# Minibinder design against a Helicobacter phosphatase

The target was D,D-heptose 1,7-bisphosphate phosphatase from Helicobacter.

Target sequence: MRKCAFFDRDGVINEDLGYVYKQKDFIFCDGLFELLKTLKKQNYLLLVMTNQSGIARGYYTQEDLFILHQYMQDTLTHKLGFCFDRIYHCPHLPSQNCECRKPNIGMVKAALKDFEIDLKQSFFVGDNITDMQCAENAGIWGKFLLQKDEKNTESSQHSIKNLQKISTLHQLHSIIQANES

Starting minibinder: QKLRLHIPPRYQNEGEFAAHIKYLVRLFRDPEYQSPEERAYIRSTFEEMLRRHPQYARFRSKLSLFQ

Predicted structure:
Amino acid sequence: MRKCAFFDRDGVINEDLGYVYKQKDFIFCDGLFELLKTLKKQNYLLLVMTNQSGIARGYYTQEDLFILHQYMQDTLTHKLGFCFDRIYHCPHLPSQNCECRKPNIGMVKAALKDFEIDLKQSFFVGDNITDMQCAENAGIWGKFLLQKDEKNTESSQHSIKNLQKISTLHQLHSIIQANES
Amino acid sequence: QKLRLHIPPRYQNEGEFAAHIKYLVRLFRDPEYQSPEERAYIRSTFEEMLRRHPQYARFRSKLSLFQ
């Protein structure tokens, strides 16, 4: 069984400009490359879990999304020598009540069919509370909520265990490095 | 500097495989990647996709798009 790092895409991997589907709008977030290098060294499986309602809304297609993700994977391979092991997406509207849209766990269930993952040694990093709720619902132990601004200190996070708030991916990188020692 | 292209270990369906071909054609026609080495690499990437994913062998005729 392998430990896994689960990544939200928008706001974590790339800057969240809203319905990002074009290469020109895909800007890697600061600190991502260093974090991925360390996770790879520590033998983490690297998976992406992304809600992409822009497909159901008609803003872009499955083909557009695949092409964008291929660009991401090629860029990472060029810069790092490796990329994410798999990318999972949900194309549905929130109102469709599908099983795959976070905080539902359908994408995590798909990953569990594809890989032997030790969820107790795994973590999820996301910039939205729905990512943390998805991790809790799926039994993923570690939860990192990326909040670039400390303005929103809502108490809506009460019941989510093992949640740590971070302001940058560099902070997460430091936490992961410290665990190695 | 150099292109390093990733080939997915699997595609969900034929549509994803076709989308990858379309992406490679866009690269092949991009003015930025016109060196003989880059063009050969892009073509060889498609050849390797076909080799690794024999279920999509019927797309082999698309090699003509990389000439």

Every structure and binding change here came from a computational model judging predicted interfaces, and none was measured.

## 1. L5T and E16K

The first step mutated two binder residues: L5, which lay in a loop against the target's D74, and E16, which rested on the target's F66 from helix 1.

The pair gave a predicted loss, and the starting design remained the parent. The model could not place the variant reliably, so its contacts were unknown. Threonine shortened a nonpolar side chain and lysine reversed a charge, and either could have been responsible.

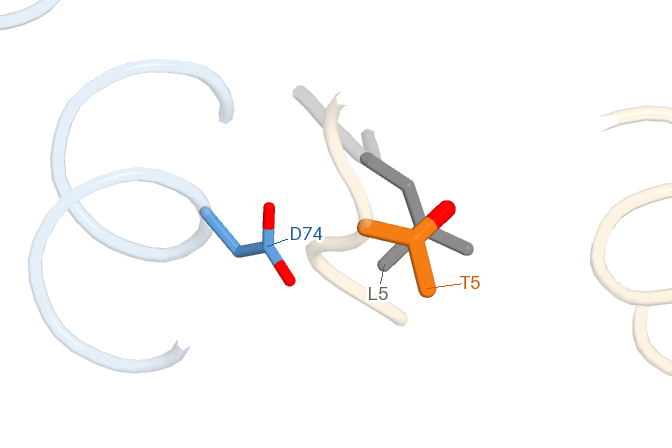
L5T near target D74, with the variant overlaid on the parent's pose, the old side chain in gray, the new one in orange and target residues in blue. Each close-up shows one of several predicted models, with close polar atoms joined by dashes; the text goes by what most predictions agree on, which may be fewer bonds.

## 2. K2S and Y11Q

Both mutations fell in the binder's N-terminal loop. K2 made a backbone hydrogen bond to target H78, and Y11 leaned against target F66.

Predicted binding was weaker, and neither mutation was kept. No trustworthy binding mode emerged. Removing an aromatic partner of F66 was a plausible cost, but it could not be separated from the loss of the lysine.

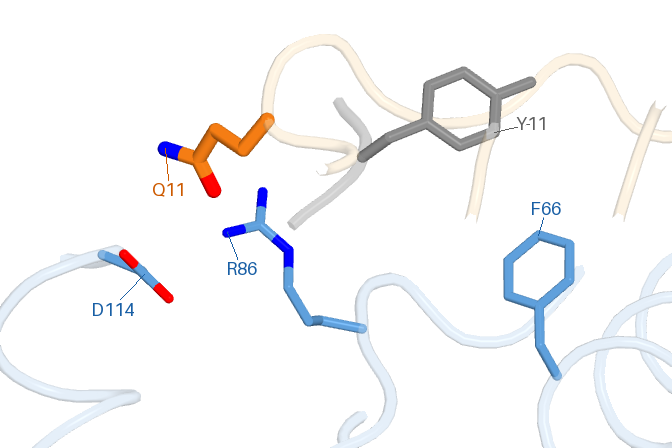
Y11Q overlaid on the parent's pose, with target F66, R86 and D114.

## 3. R4Q

This step put glutamine in place of the binder's loop residue R4, which lay across T77 and H78 of a target helix.

The mutation was expected to hurt, so arginine stayed. The variant's position on the target was uncertain. Glutamine is shorter and uncharged, which suggested that arginine's reach or charge helped the loop settle here.

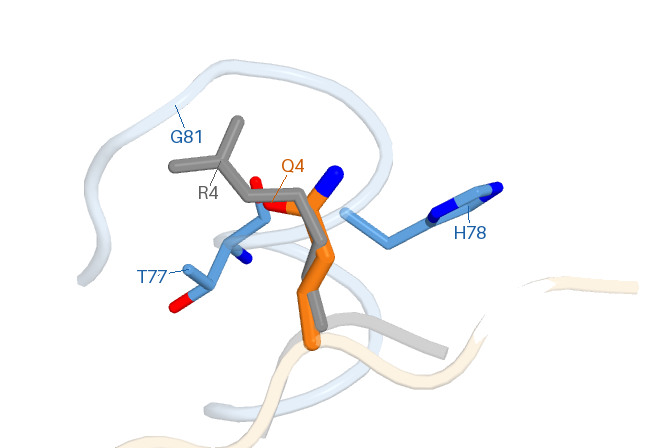
R4Q with target T77, H78 and G81.

## 4. H6Y and Y23R

In the binder's loop, H6 formed backbone hydrogen bonds to target Q70 and D74 and sat against Q73 and C83. In helix 1, binder Y23 contacted target I67, Q70, Y71 and D74, and also hydrogen-bonded to D74.

The result was a large predicted gain, and this double mutant became the parent. Y6 kept the same contacts as the histidine. R23 gave up I67 but stayed against Q70, Y71 and D74, forming a salt bridge with D74 and a hydrogen bond to the target's Q23. Binder P8 also came to rest on target Q70.

Arginine suits such a site because its long stem can lie along neighboring residues while its charged tip pairs with a carboxylate. Tyrosine, meanwhile, may have covered the Q73 and C83 surface more fully. Neither mutation was made alone, so the credit belonged to the pair.

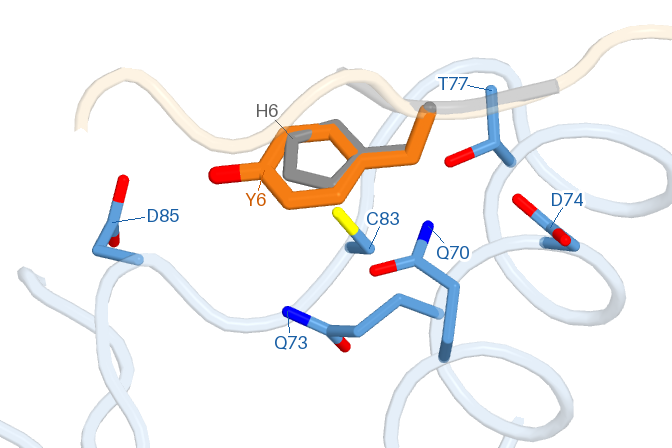
H6Y with target Q70, Q73, D74, T77, C83 and D85.

## 5. L5I

Binder L5, still in contact with target D74, was exchanged for its isomer isoleucine.

This variant was inferior by the score and was set aside. I5 only grazed D74. Isoleucine branches next to the backbone, as does the threonine of step 1, so leucine's more distant branch probably fitted this spot better.

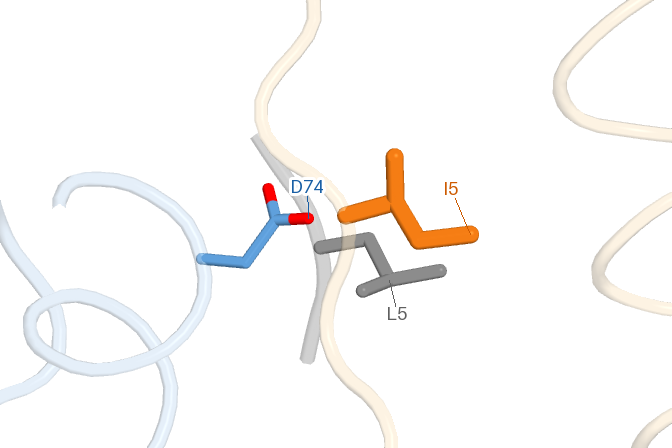
L5I beside target D74.

## 6. K2H

Histidine replaced binder K2, the loop residue with a backbone hydrogen bond to target H78.

The change was predicted to weaken binding, and lysine was retained. H2 lost the hydrogen bond and made only faint contact with H78. Although a backbone bond needs no particular side chain, a new side chain can shift a loop, which may have happened here.

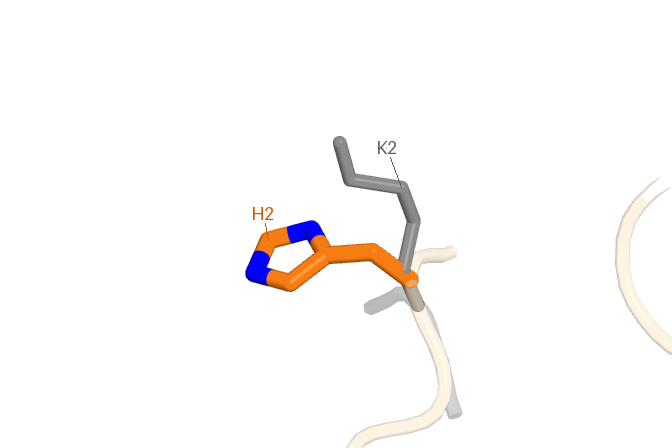
K2H, with no target residue near enough to be drawn.

## 7. A19S

On binder helix 1, A19 nestled against target E63, F66 and I67. Mutation to serine added a single hydroxyl group.

Predicted binding was much weaker, leaving the parent unchanged. The model found no dependable arrangement for the complex. A hydroxyl pressed against F66 and I67 would likely shed water without gaining a hydrogen-bond partner, and serine also favors helices less than alanine does.

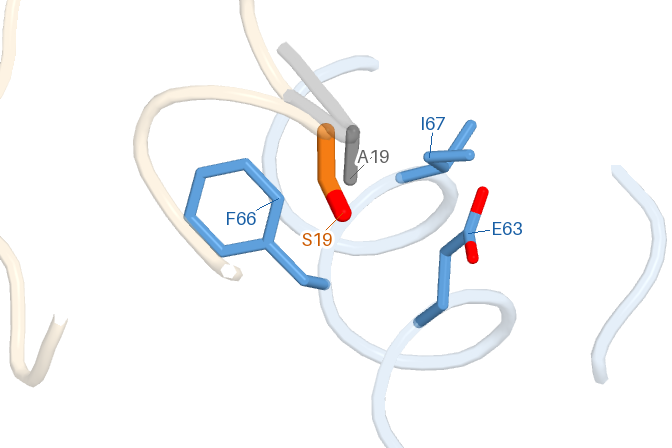
A19S with target E63, F66 and I67.

## 8. R52Q

Binder R52, in helix 2, had no consistent contact with the target and was mutated to glutamine.

This gave a predicted gain, and R52Q joined the parent. Q52 also stayed clear of the target, so the contacts did not explain the result. An indirect effect of removing one positive charge from the binder was possible.

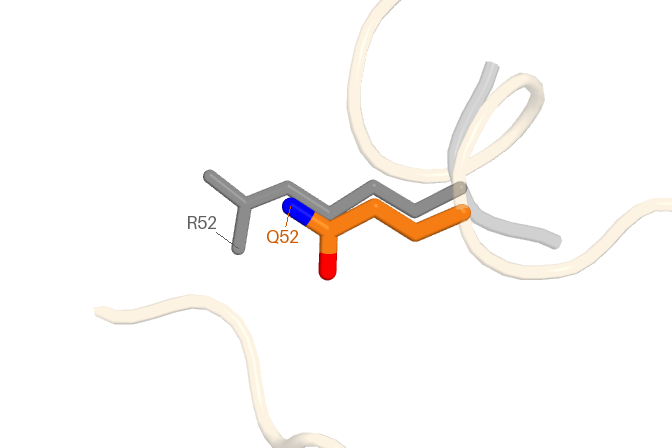
R52Q, with no target residue within drawing range.

## 9. Q1M

The binder's first residue, Q1, made no lasting contact with the target. This step changed it to methionine.

The variant was superior by the score and took over as the parent, now carrying Q1M, H6Y, Y23R and R52Q. M1 just brushed target H78, too lightly to offer a convincing explanation.

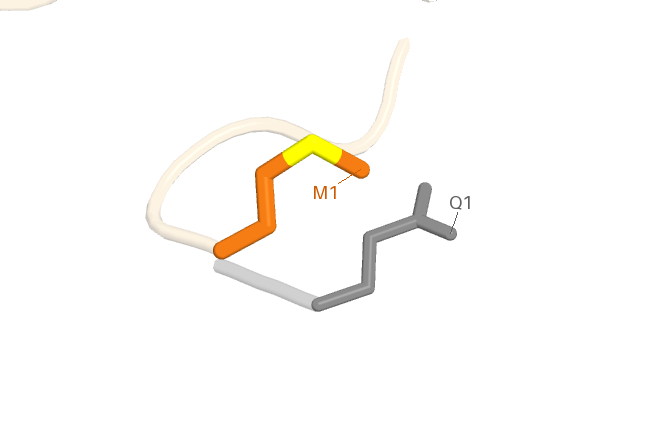
Q1M, with no target residue close enough to appear.

## 10. Y6K

Lysine was substituted for binder Y6, whose backbone bonded to target Q70 and D74 and which also lay against Q73 and C83.

A large predicted loss followed, so tyrosine stayed. The variant could not be positioned with confidence. A flexible, charged chain was probably a poor substitute for a flat ring on this uncharged patch.

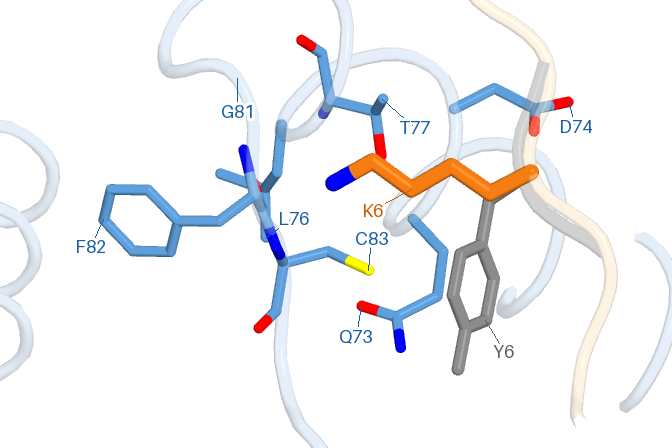
Y6K overlaid on the parent's pose, with target residues including Q73, D74, T77 and C83.

## 11. Y6H and P8R

This step returned binder Y6, with its contacts to target Q70, Q73, D74 and C83, to histidine. It also put arginine at binder P8, which rested on target Q70.

Together they were expected to hurt greatly, and both were discarded. The complex was too uncertain for contacts to be assigned. Histidine had been compatible with the starting interface, which cast some suspicion on losing proline, a residue that stiffens loops. The reversion may equally have surrendered part of the predicted gain from step 4.

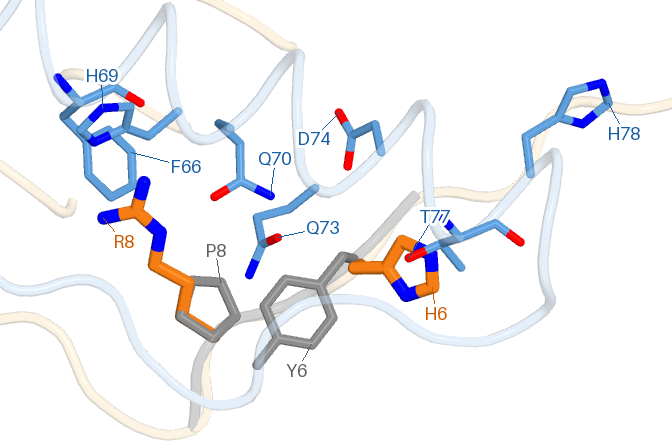
Y6H and P8R overlaid on the parent's pose, with target residues including F66, Q70, Q73 and D74.

## 12. L3T and R10T

Two binder loop residues became threonine. L3 had only marginal contact with target H78. R10 formed a salt bridge with target D114 while lying against R86, despite their like charges.

The pair was predicted to weaken binding sharply and was not carried forward. No reliable complex was obtained. Threonine would have relieved any repulsion from R86 but could not replace the salt bridge, a likely cost, although L3T may have contributed too.

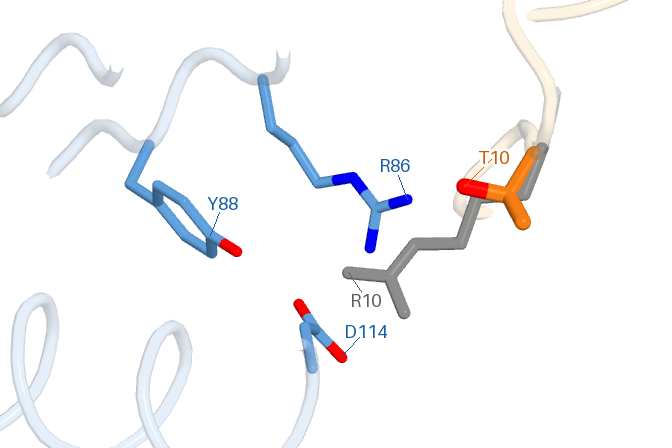
R10T overlaid on the parent's pose, with target R86, Y88 and D114.

## 13. Y6W and A19F

Both mutations enlarged binder side chains. Y6 contacted target Q70, Q73, D74 and C83, while A19 now sat against target F66 and I67.

By the score, the variant was far inferior, and the parent stood. Its placement on the target was unresolved. Phenylalanine may have been too bulky for the space alanine occupied, or tryptophan may have displaced the loop. The step could not distinguish these possibilities.

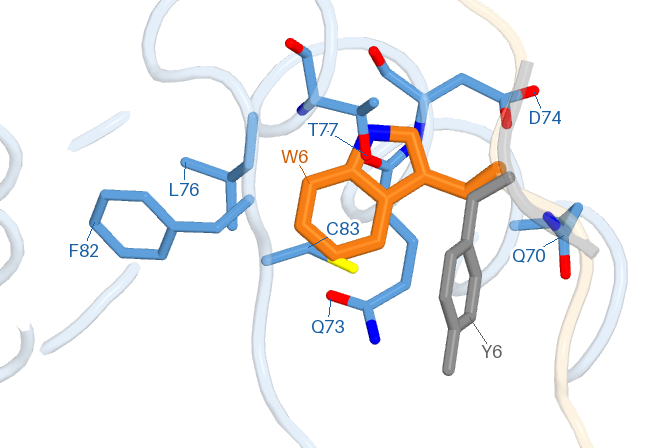
Y6W overlaid on the parent's pose, with target residues including Q70, Q73, D74 and C83.

## 14. K2Y and R26K

These mutations involved the fringe of the interface. By this point, the binder's loop residue K2 only skimmed target H78, and R26 in helix 1 scarcely reached target I67.

The predicted loss was large, and both original residues remained. The model gave no credible binding mode, and such light contacts did not account for the size of the effect. All three variants lacking K2 had weaker predicted binding, hinting at a role for lysine, but only K2H isolated that position.

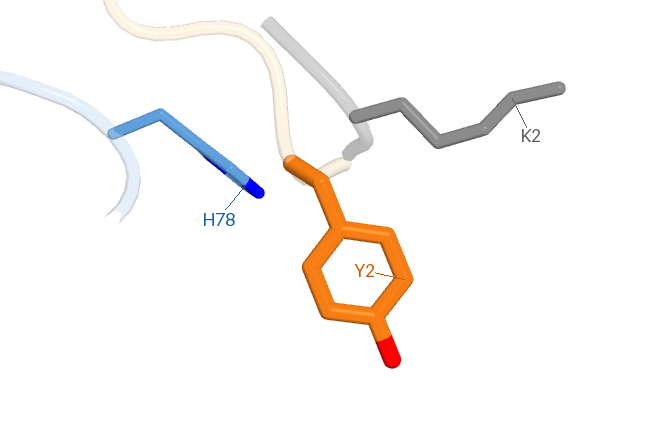
K2Y overlaid on the parent's pose, near target H78.

## 15. A19H

Histidine was introduced at binder A19, the helix 1 residue facing target F66 and I67.

Predicted binding became far weaker, and alanine was kept. Again, the variant had no well-defined position on the target. Serine, phenylalanine and histidine are all larger than alanine, so the simplest inference was a tight, nonpolar site with room for little more than a methyl group.

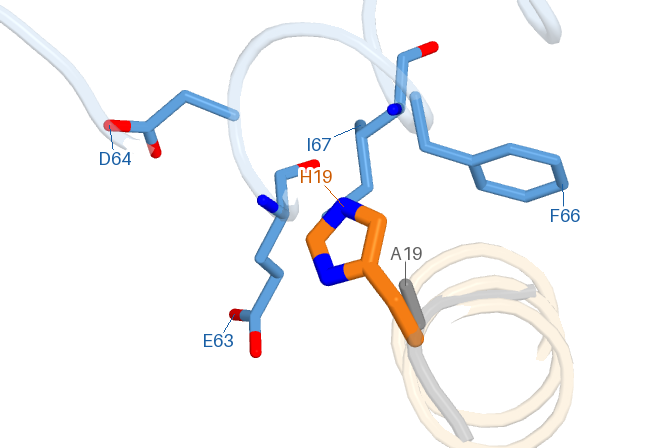
A19H overlaid on the parent's pose, with target E63, D64, F66 and I67.

## What the predictions favored for this target

The best design was the parent from step 9, carrying Q1M, H6Y, Y23R and R52Q. Its interface was modelled with confidence, and its predicted binding was much stronger than that of the starting design.

Final sequence: MKLRLYIPPRYQNEGEFAAHIKRLVRLFRDPEYQSPEERAYIRSTFEEMLRQHPQYARFRSKLSLFQ

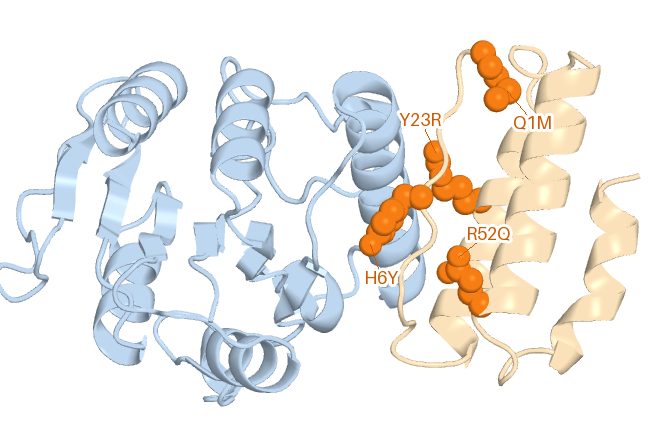
The whole final complex, with the target in pale blue, the binder in pale orange and side chains that differ from the start as orange spheres.

The predictions favored a binder that covered the target's helical surface from E63 to H78 with a loop and a helix. In the loop, they preferred a long, positive R4 over target T77 and H78, and leucine at position 5 beside D74. Position 6 suited tyrosine, lying against target Q73 and C83 with its backbone bonded to Q70 and D74.

On helix 1, the predictions called for alanine at position 19, against target F66 and I67. Binder Y11, E16 and H20 also surrounded F66, and P8 and H20 rested on Q70, though none of these was tested alone. Three positive binder residues paired with target acids: R10 with D114, K22 with E63 and R23 with D74. R23 arrived only together with Y6, R10 was replaced only in a pair, and K22 was never varied.

The clearest things to avoid, by these predictions, were a larger or polar residue at binder position 19 and lysine at position 6, followed by isoleucine at 5, glutamine at 4 and histidine at 2. M1 and Q52 were also favored, for reasons the interface did not reveal.